Client: The target is a STAS domain-containing protein from Flavobacterium: MRTRVLTLKPLVMSLKITCNSEIYEINGNMGAQNINSVVNYFHSLINTHPKRIQILFEKDQEIDRICVRALYLLYKKAVSEHVVFQIFSKSKKIEKMFKDEKINHILRKVNL

The starting nanobody, numbered sequentially, is: EVQLVESGGGLVQAGGSLRLSCVASGITLRGLLLAWYRQPPGNERDWVATILDDLIKYADSVKGRFTVSRDNAKNTLYLQMNSLEPEDTATYYCWDTWHRIWGQGTLVTVSS

Backbone model:
């Protein structure tokens, strides 16, 4: 069985997702205009039953409240499928939005 | 069987109003990440609005003119379209992101 190495560059208008060593880096602001595509992508990925999905938000990025809620739905889907789903953020704005929505318990802090 | 059925489209003069309905069967709309999209003749589908729970976001081109609402008792998603412009001419679709289901669409034609 071949180990799958993913280098992904899905084209989402105004938002770029790249995969480096099983970490999905989110570049750009996540808003309602692109959240359906993001959810569709990761929902499909969860259904392939990987051991783990890691999502990293870079510094100085923002996220709409509706998107934090949608990511929580993905997290719950991943748990139900026994997929480890980890969200990391280097952006304090994103951390604050998760806290304001009372969903910050699903964030992992990263010292990178 | 899961279905989404749009209705309420038609021909209307510029400045007029229409209310579109998206009736779901086989699934409950409450709690789902839902969206309205539209496809102008000869063009790709454009995002119109996204709703999750009580959070609703609109495309800039329709903000202030279109309103999304959901009636959970009727399992129906609505799009109220006011101050219609010829550029709003399109087939309108409701979308369920989780189940990846489109309705068949309802045509809106706005005449000058």
């Amino acid at each position: 069985m071949r180990t799958r190495v993913l280098t992904l560059k899905p084209l989402v208008m105004s938002l770029k997702i790249t995969c480096n060593s099983e970490i999905y880096e989110i570049n750009g602001n996540m808003g309602a205009q692109n959240i359906n595509s993001v959810v569709n992508y990761f929902h499909s990925l969860i259904n392939t039953h990987p051991k783990r999905i890691q999502i990293l938000f870079e510094k100085d990025q923002e996220i709409d409240r509706i998107c934090v809620r949608a990511l929580y739905l993905l997290y719950k889907k991943a748990v139900s499928e026994h997929v480890v789903f980890q969200i990391f953020s280097k952006s304090k704005k994103i951390e604050k939005m998760f806290k304001d929505e009372k969903i910050n318990h699903i964030l992992r802090k990263v010292n990178l | 069987e899961v279905q989404l059925v749009e209705s309420g489209g038609g021909l209307v003069q510029a400045g007029g109003s229409l209310r579109l309905s998206c009736v779901a069967s086989g699934i409950t709309l409450r709690g789902l990440l839902l969206a309205w999209y539209r496809q102008p003749p000869g063009n790709e589908r454009d995002w119109v609005a996204t709703i999750l729970d009580d959070l609703i976001k609109y495309a800039d081109s329709v903000k202030g003119r279109f309103t999304v609402s959901r009636d959970n008792a009727k399992n129906t998603l609505y799009l109220q379209m006011n101050s219609l412009e010829p550029e709003d001419t399109a087939t309108y679709y409701c979308w369920d992101t989780w189940h990846r289901i489109w309705g068949q669409g309802t045509l809106v034609t706005v005449s000058s």

Consultant: Every structure and outcome here is computed, not measured in an experiment.

Client: Could I51L/L52D boost the binder's predicted affinity?

Consultant: No, it is expected to reduce binding sharply, and no reliable pose emerges. In the starting binder's CDR2, Ile51 only grazes target Ile66, while Leu52 rests against target Ile66, Arg69, Ala70 and Leu73. A charged aspartate probably suits that largely greasy patch poorly, though the two changes aren't separated.

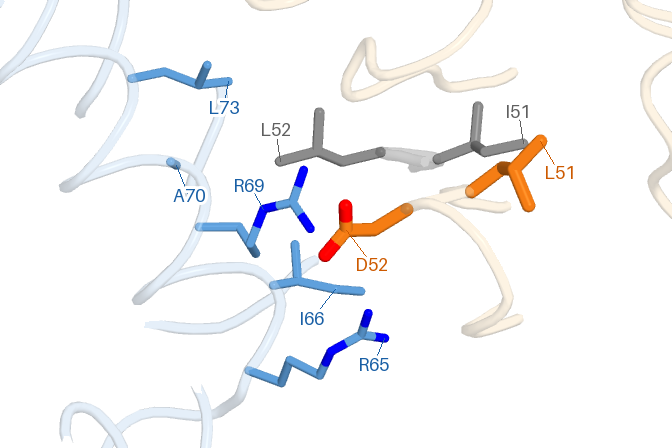
I51L/L52D near target Ile66, Arg69 and Leu73, with old side chains gray, new ones orange and target residues blue. Dashes in these pictures mark polar contacts in a single prediction; the discussion ignores those that don't recur across predictions.

Client: With L55E, is binding tightened or loosened?

Consultant: Loosened, by the look of the prediction. Binder Leu55 lies against target Arg65 and Ile66. Glutamate keeps those neighbours, reaches Arg69 and forms a salt bridge with Arg65, but an exposed charge pair may not repay the loss of leucine's nonpolar surface.

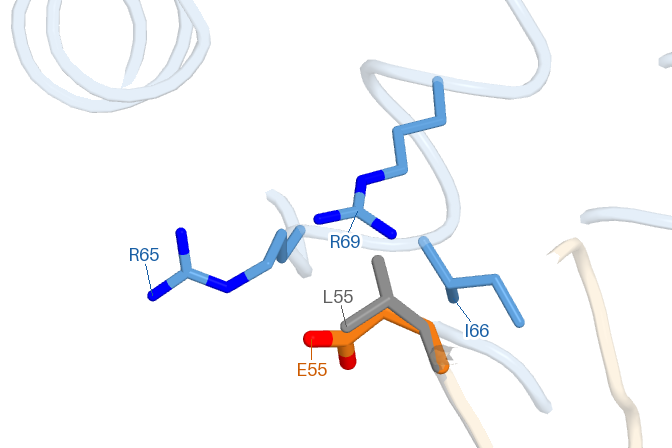
L55E beside target Arg65, Ile66 and Arg69.

Client: Does K57M/T97L hurt binding?

Consultant: Yes, predicted binding suffers badly, and the binder can't be placed with confidence. Its Lys57 touches target Ala32, while Thr97 in CDR3 hydrogen-bonds to target Asn36 and contacts Val39. Leucine lacks threonine's hydroxyl, which may contribute.

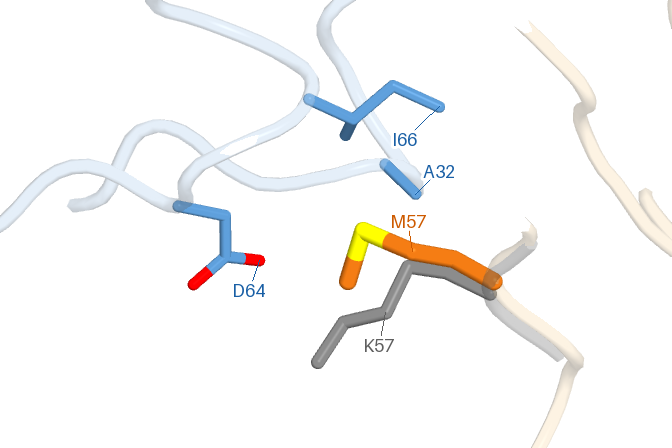
K57M near target Ala32, Asp64 and Ile66.

Client: Does G31A/K57Y compromise binding relative to the starting design?

Consultant: No, it's a predicted improvement and becomes the current lead. Binder position 31, in CDR1, only brushes target Leu73 either way. Tyr57 spreads across target Ala32, Asp64 and Ile66, where lysine meets just Ala32, so the broad ring plausibly helps. Binder Asp53 and Asp54 also gain salt bridges to target Arg69.

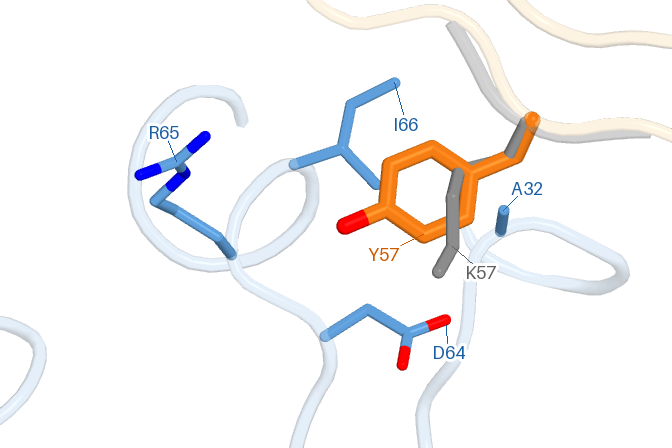
K57Y beside target Ala32, Asp64 and Ile66.

Client: Up, down or flat: binding after T50Q/L55F?

Consultant: Far down in the prediction, with no dependable pose. Binder Thr50, in CDR2, hydrogen-bonds to target Asn36 and the Ala32 backbone while touching Ile66. Binder Leu55 lies along target Arg65, Ile66 and Arg69. Both replacements are bigger, and either might crowd its site.

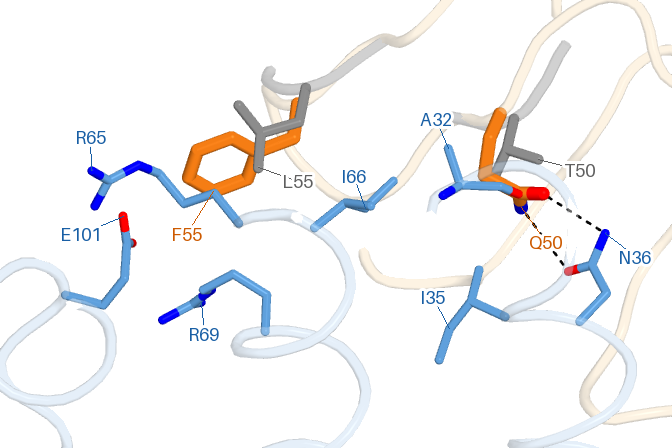
T50Q/L55F near target Ala32, Asn36, Arg65 and Ile66.

Client: Does A31D/Y57E/T97I strengthen or weaken the complex?

Consultant: It weakens the modelled complex. On the binder, Asp31 loses alanine's faint contact, Glu57 brings a negative charge near target Asp64, and Ile97 keeps threonine's packing but not its hydrogen bond to target Asn36. Binder Thr50 loses its hydrogen bonds too. Repulsion and lost polar contacts could both matter.

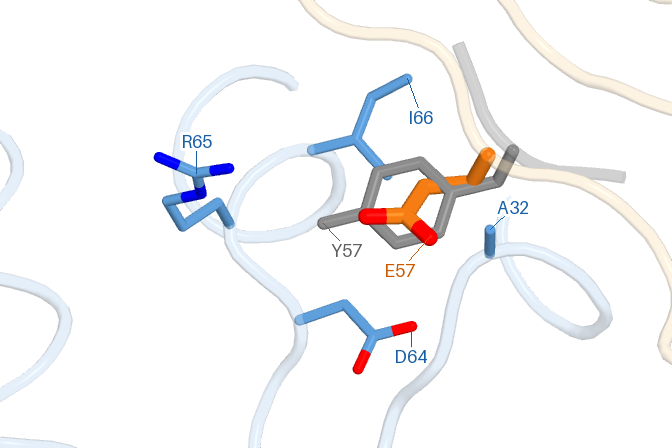
Y57E beside target Ala32, Asp64 and Ile66.

Client: Could L29I/A31G/Y57K boost affinity?

Consultant: No, it is expected to reduce binding. Binder position 29 makes no lasting target contact with either side chain, and the other changes undo the current lead's substitutions. Lys57 touches target Ala32 and Ile66 but misses Asp64, which supports tyrosine's value without isolating it.

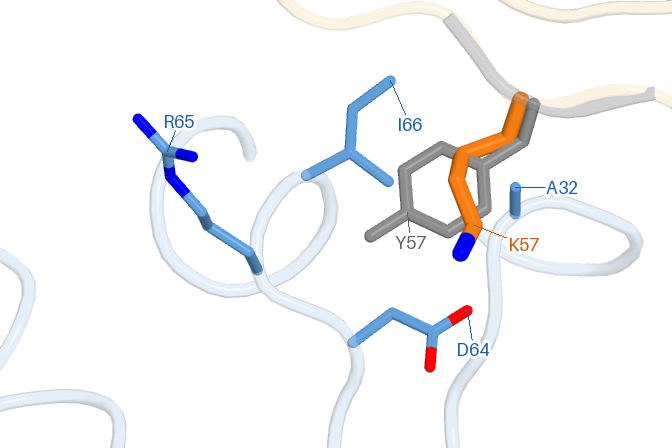
Y57K beside target Ala32, Asp64 and Ile66.

Client: With L55I/T97H/W98S, is binding tighter or looser?

Consultant: Much looser, as predicted, with no trustworthy placement. Binder Trp98, in CDR3, covers target Val39, His43, Leu73, Leu74 and Lys77, and hydrogen-bonds to His43. Serine is too small to span that surface, though altering the binder's Leu55 and Thr97 contacts may also cost.

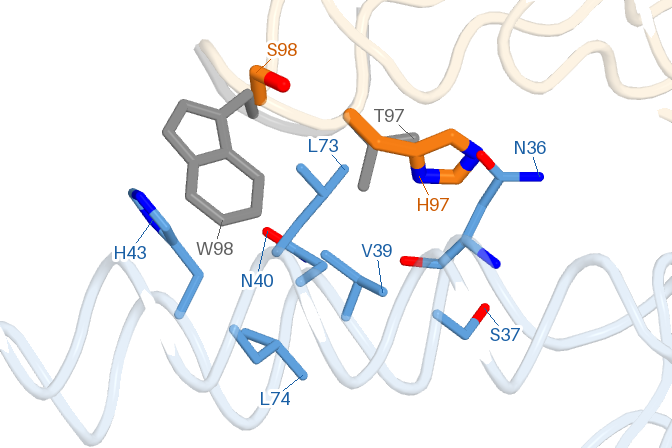
T97H/W98S laid onto the earlier design's pose, near target Asn36, Val39, His43 and Leu73.

Client: Does Y57K/W98L hurt binding?

Consultant: Yes, it hurts predicted binding. Of tryptophan's partners, binder Leu98 keeps only target His43, and binder Lys57 again misses target Asp64. Both changes shrink the interface, and hydrophobicity alone seems unable to replace tryptophan's reach.

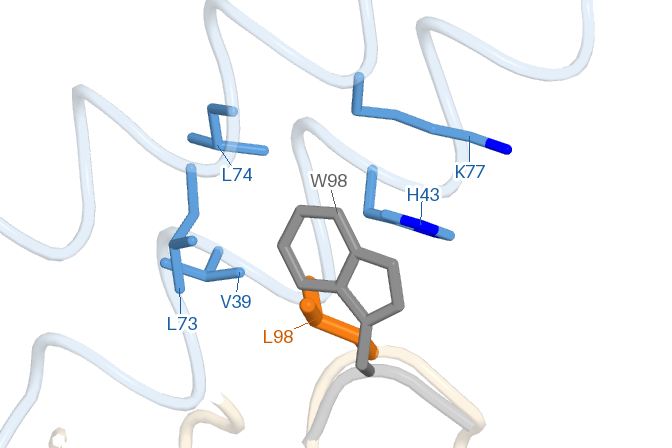
W98L near target Val39, His43, Leu73, Leu74 and Lys77.

Client: Does T50D compromise binding relative to the current lead?

Consultant: Yes, severely, according to the prediction. The binder adopts another pose, with its Asp50 salt-bridged to target Arg69 in place of threonine's contacts with Ala32, Asn36 and Ile66. This lone change suggests that a small, neutral hydroxyl side chain helps set the binder's orientation.

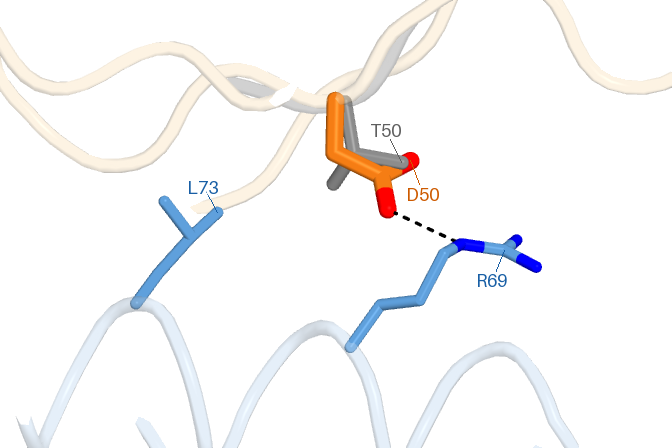
T50D with target Arg69 and Leu73, the old binder laid onto the new pose.

Client: Is binding up, down or flat after T50Y/L52F/W98T?

Consultant: Predicted binding is steeply down, and the pose is uncertain. Larger rings at binder positions 50 and 52 may crowd the area around target Ile66, while threonine is unlikely to cover binder Trp98's broad patch. The blame can't be apportioned.

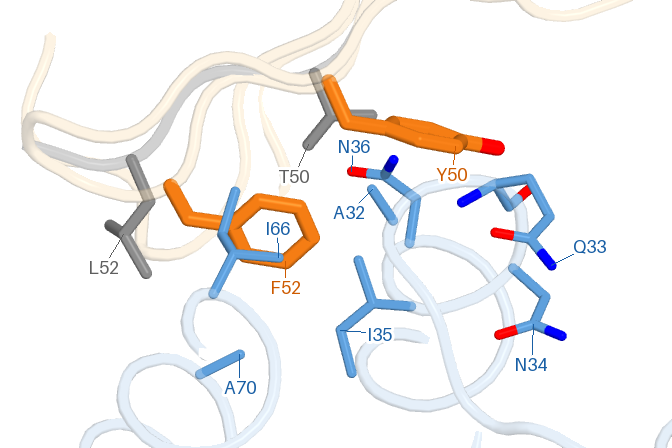
T50Y/L52F laid onto the earlier design's pose, near target Ala32, Asn36, Ile66 and Ala70.

Client: Does R100N strengthen or weaken the complex?

Consultant: It strengthens the modelled complex, making this variant the current lead. Binder Arg100, in CDR3, hydrogen-bonds to target Asn40 and Ser44, and asparagine keeps only the Asn40 interaction. Binder Trp95 gains contact with target Asn40 and the Trp98 backbone bonds to target His43, although binder Asp53 loses its salt bridge. The shorter side chain may let the loop settle better.

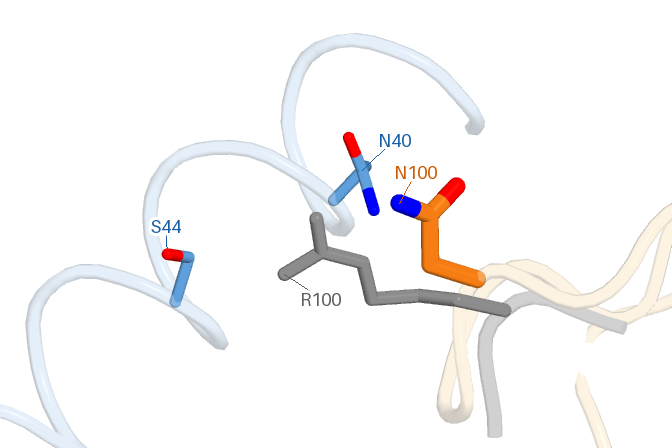
R100N beside target Asn40 and Ser44.

Client: Could L52G/W95P boost affinity?

Consultant: No, a large drop is expected. Neither new residue stays in touch with the target, leaving binder Leu52's hydrophobic contacts and Trp95's contacts with target Asn36 and Asn40 unreplaced. Binder Thr50 also loses its bond to Asn36. Glycine's flexibility and proline's constrained backbone might additionally distort the loops.

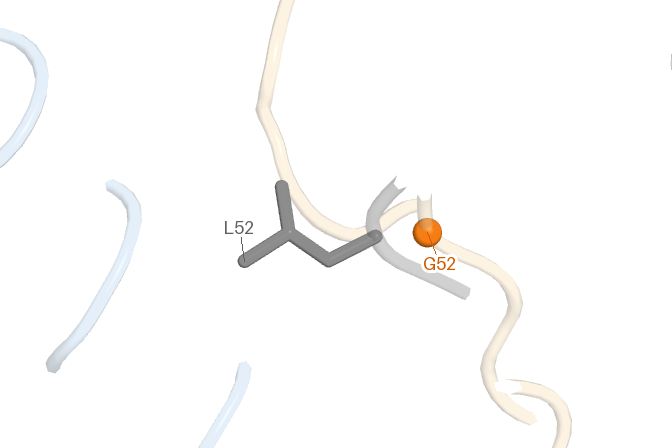
L52G, the old binder laid onto the new pose, with no target residue close enough to draw.

Client: With T97Y, is binding tightened or loosened?

Consultant: Greatly loosened, going by the prediction, which finds no convincing pose. Binder Thr97 nestles against target Asn36, Val39 and Asn40, hydrogen-bonding to Asn36. Tyrosine also has a hydroxyl, but carries it on a ring that is probably too bulky here.

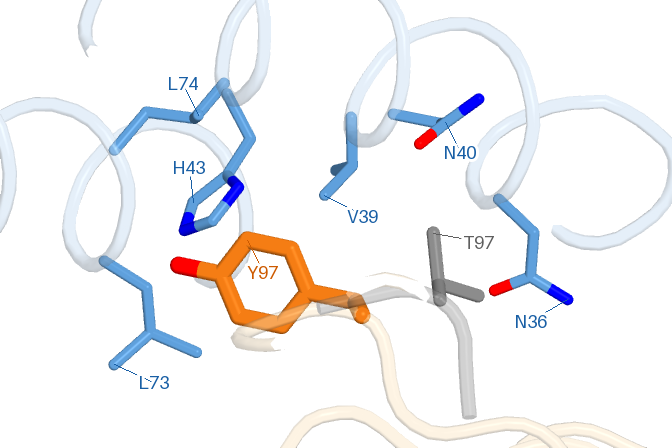
T97Y near target Asn36, Val39 and Asn40.

Client: Does L32S/D54E/W95L hurt binding?

Consultant: No, it is predicted to help, and this variant becomes the current lead. Binder position 32 has no consistent target contact before or after. Binder Glu54 preserves the salt bridge to target Arg69, and Asp53 regains its own. Binder Leu95 keeps target Asn36 but loses Asn40, and binder Trp98 loses its hydrogen bonds to target His43. These contacts don't clearly explain the gain.

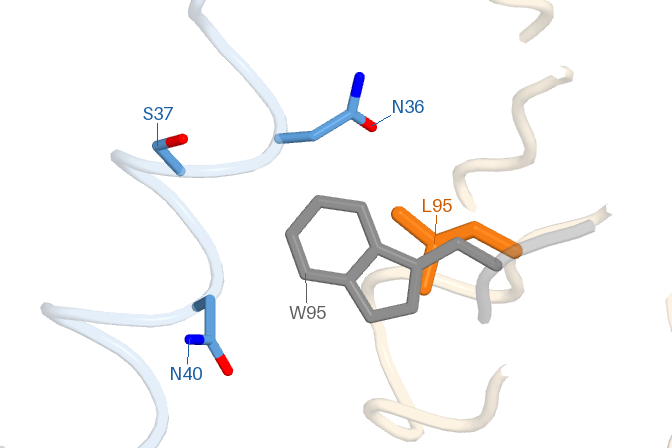
W95L beside target Asn36, Ser37 and Asn40.

Client: Does L55G compromise binding relative to the current lead?

Consultant: Yes, computed binding falls heavily. Glycine gives up leucine's contacts with target Arg65, Ile66 and Arg69. Despite some new contacts elsewhere, binder Leu52 loses target Leu73 and binder Tyr57 loses target Asp64, suggesting Leu55 also steadies CDR2.

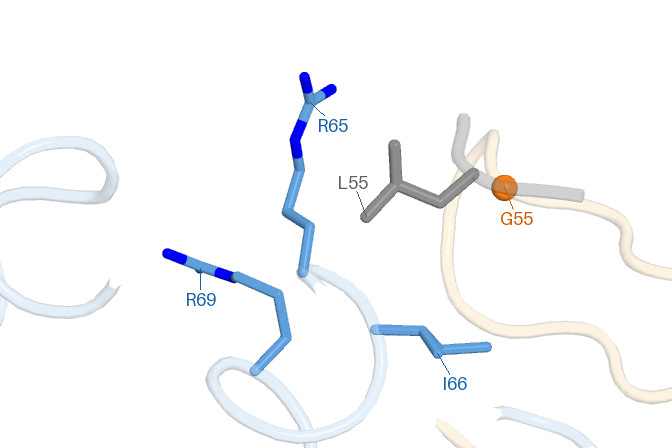
L55G near target Arg65, Ile66 and Arg69.

Client: Which design comes out best overall?

Consultant: The one carrying G31A/L32S/D54E/K57Y/W95L/R100N, predicted to bind far better than the start, with a confidently modelled interface: EVQLVESGGGLVQAGGSLRLSCVASGITLRASLLAWYRQPPGNERDWVATILDELIYYADSVKGRFTVSRDNAKNTLYLQMNSLEPEDTATYYCLDTWHNIWGQGTLVTVSS

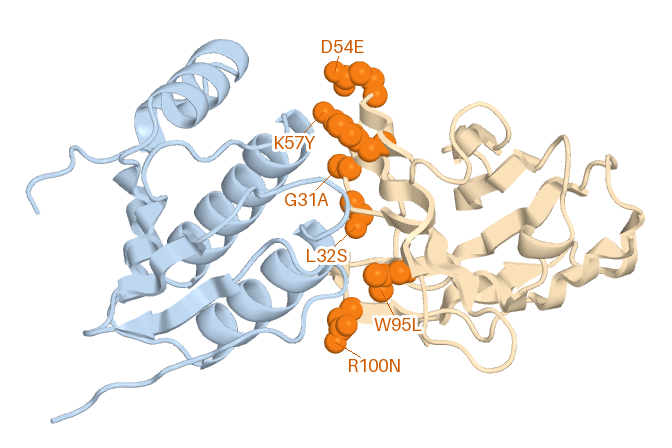
The final complex, with the target pale blue, the binder pale orange and side chains that differ from the start as orange spheres.

Client: What does this target want from a binder?

Consultant: In CDR2, the predictions favor leucines at 52 and 55 on the surface around target Ile66, tyrosine at 57 across target Ala32, Asp64 and Ile66, and acidic residues at 53 and 54 facing target Arg69. They favor small hydrogen-bonding threonines at binder positions 50 and 97 for target Asn36, a broad tryptophan at 98 between target Val39 and Leu73, and a compact amide at 100 for target Asn40. Leucine suffices at binder position 95.

They disfavor variants that put bulk at binder positions 50 or 97, negative charge at 50, 52, 55 or 57, or much smaller residues at 52, 55 or 98. The evidence is most direct for T50D, L55E, L55G and T97Y, since the other warnings rest on combined changes.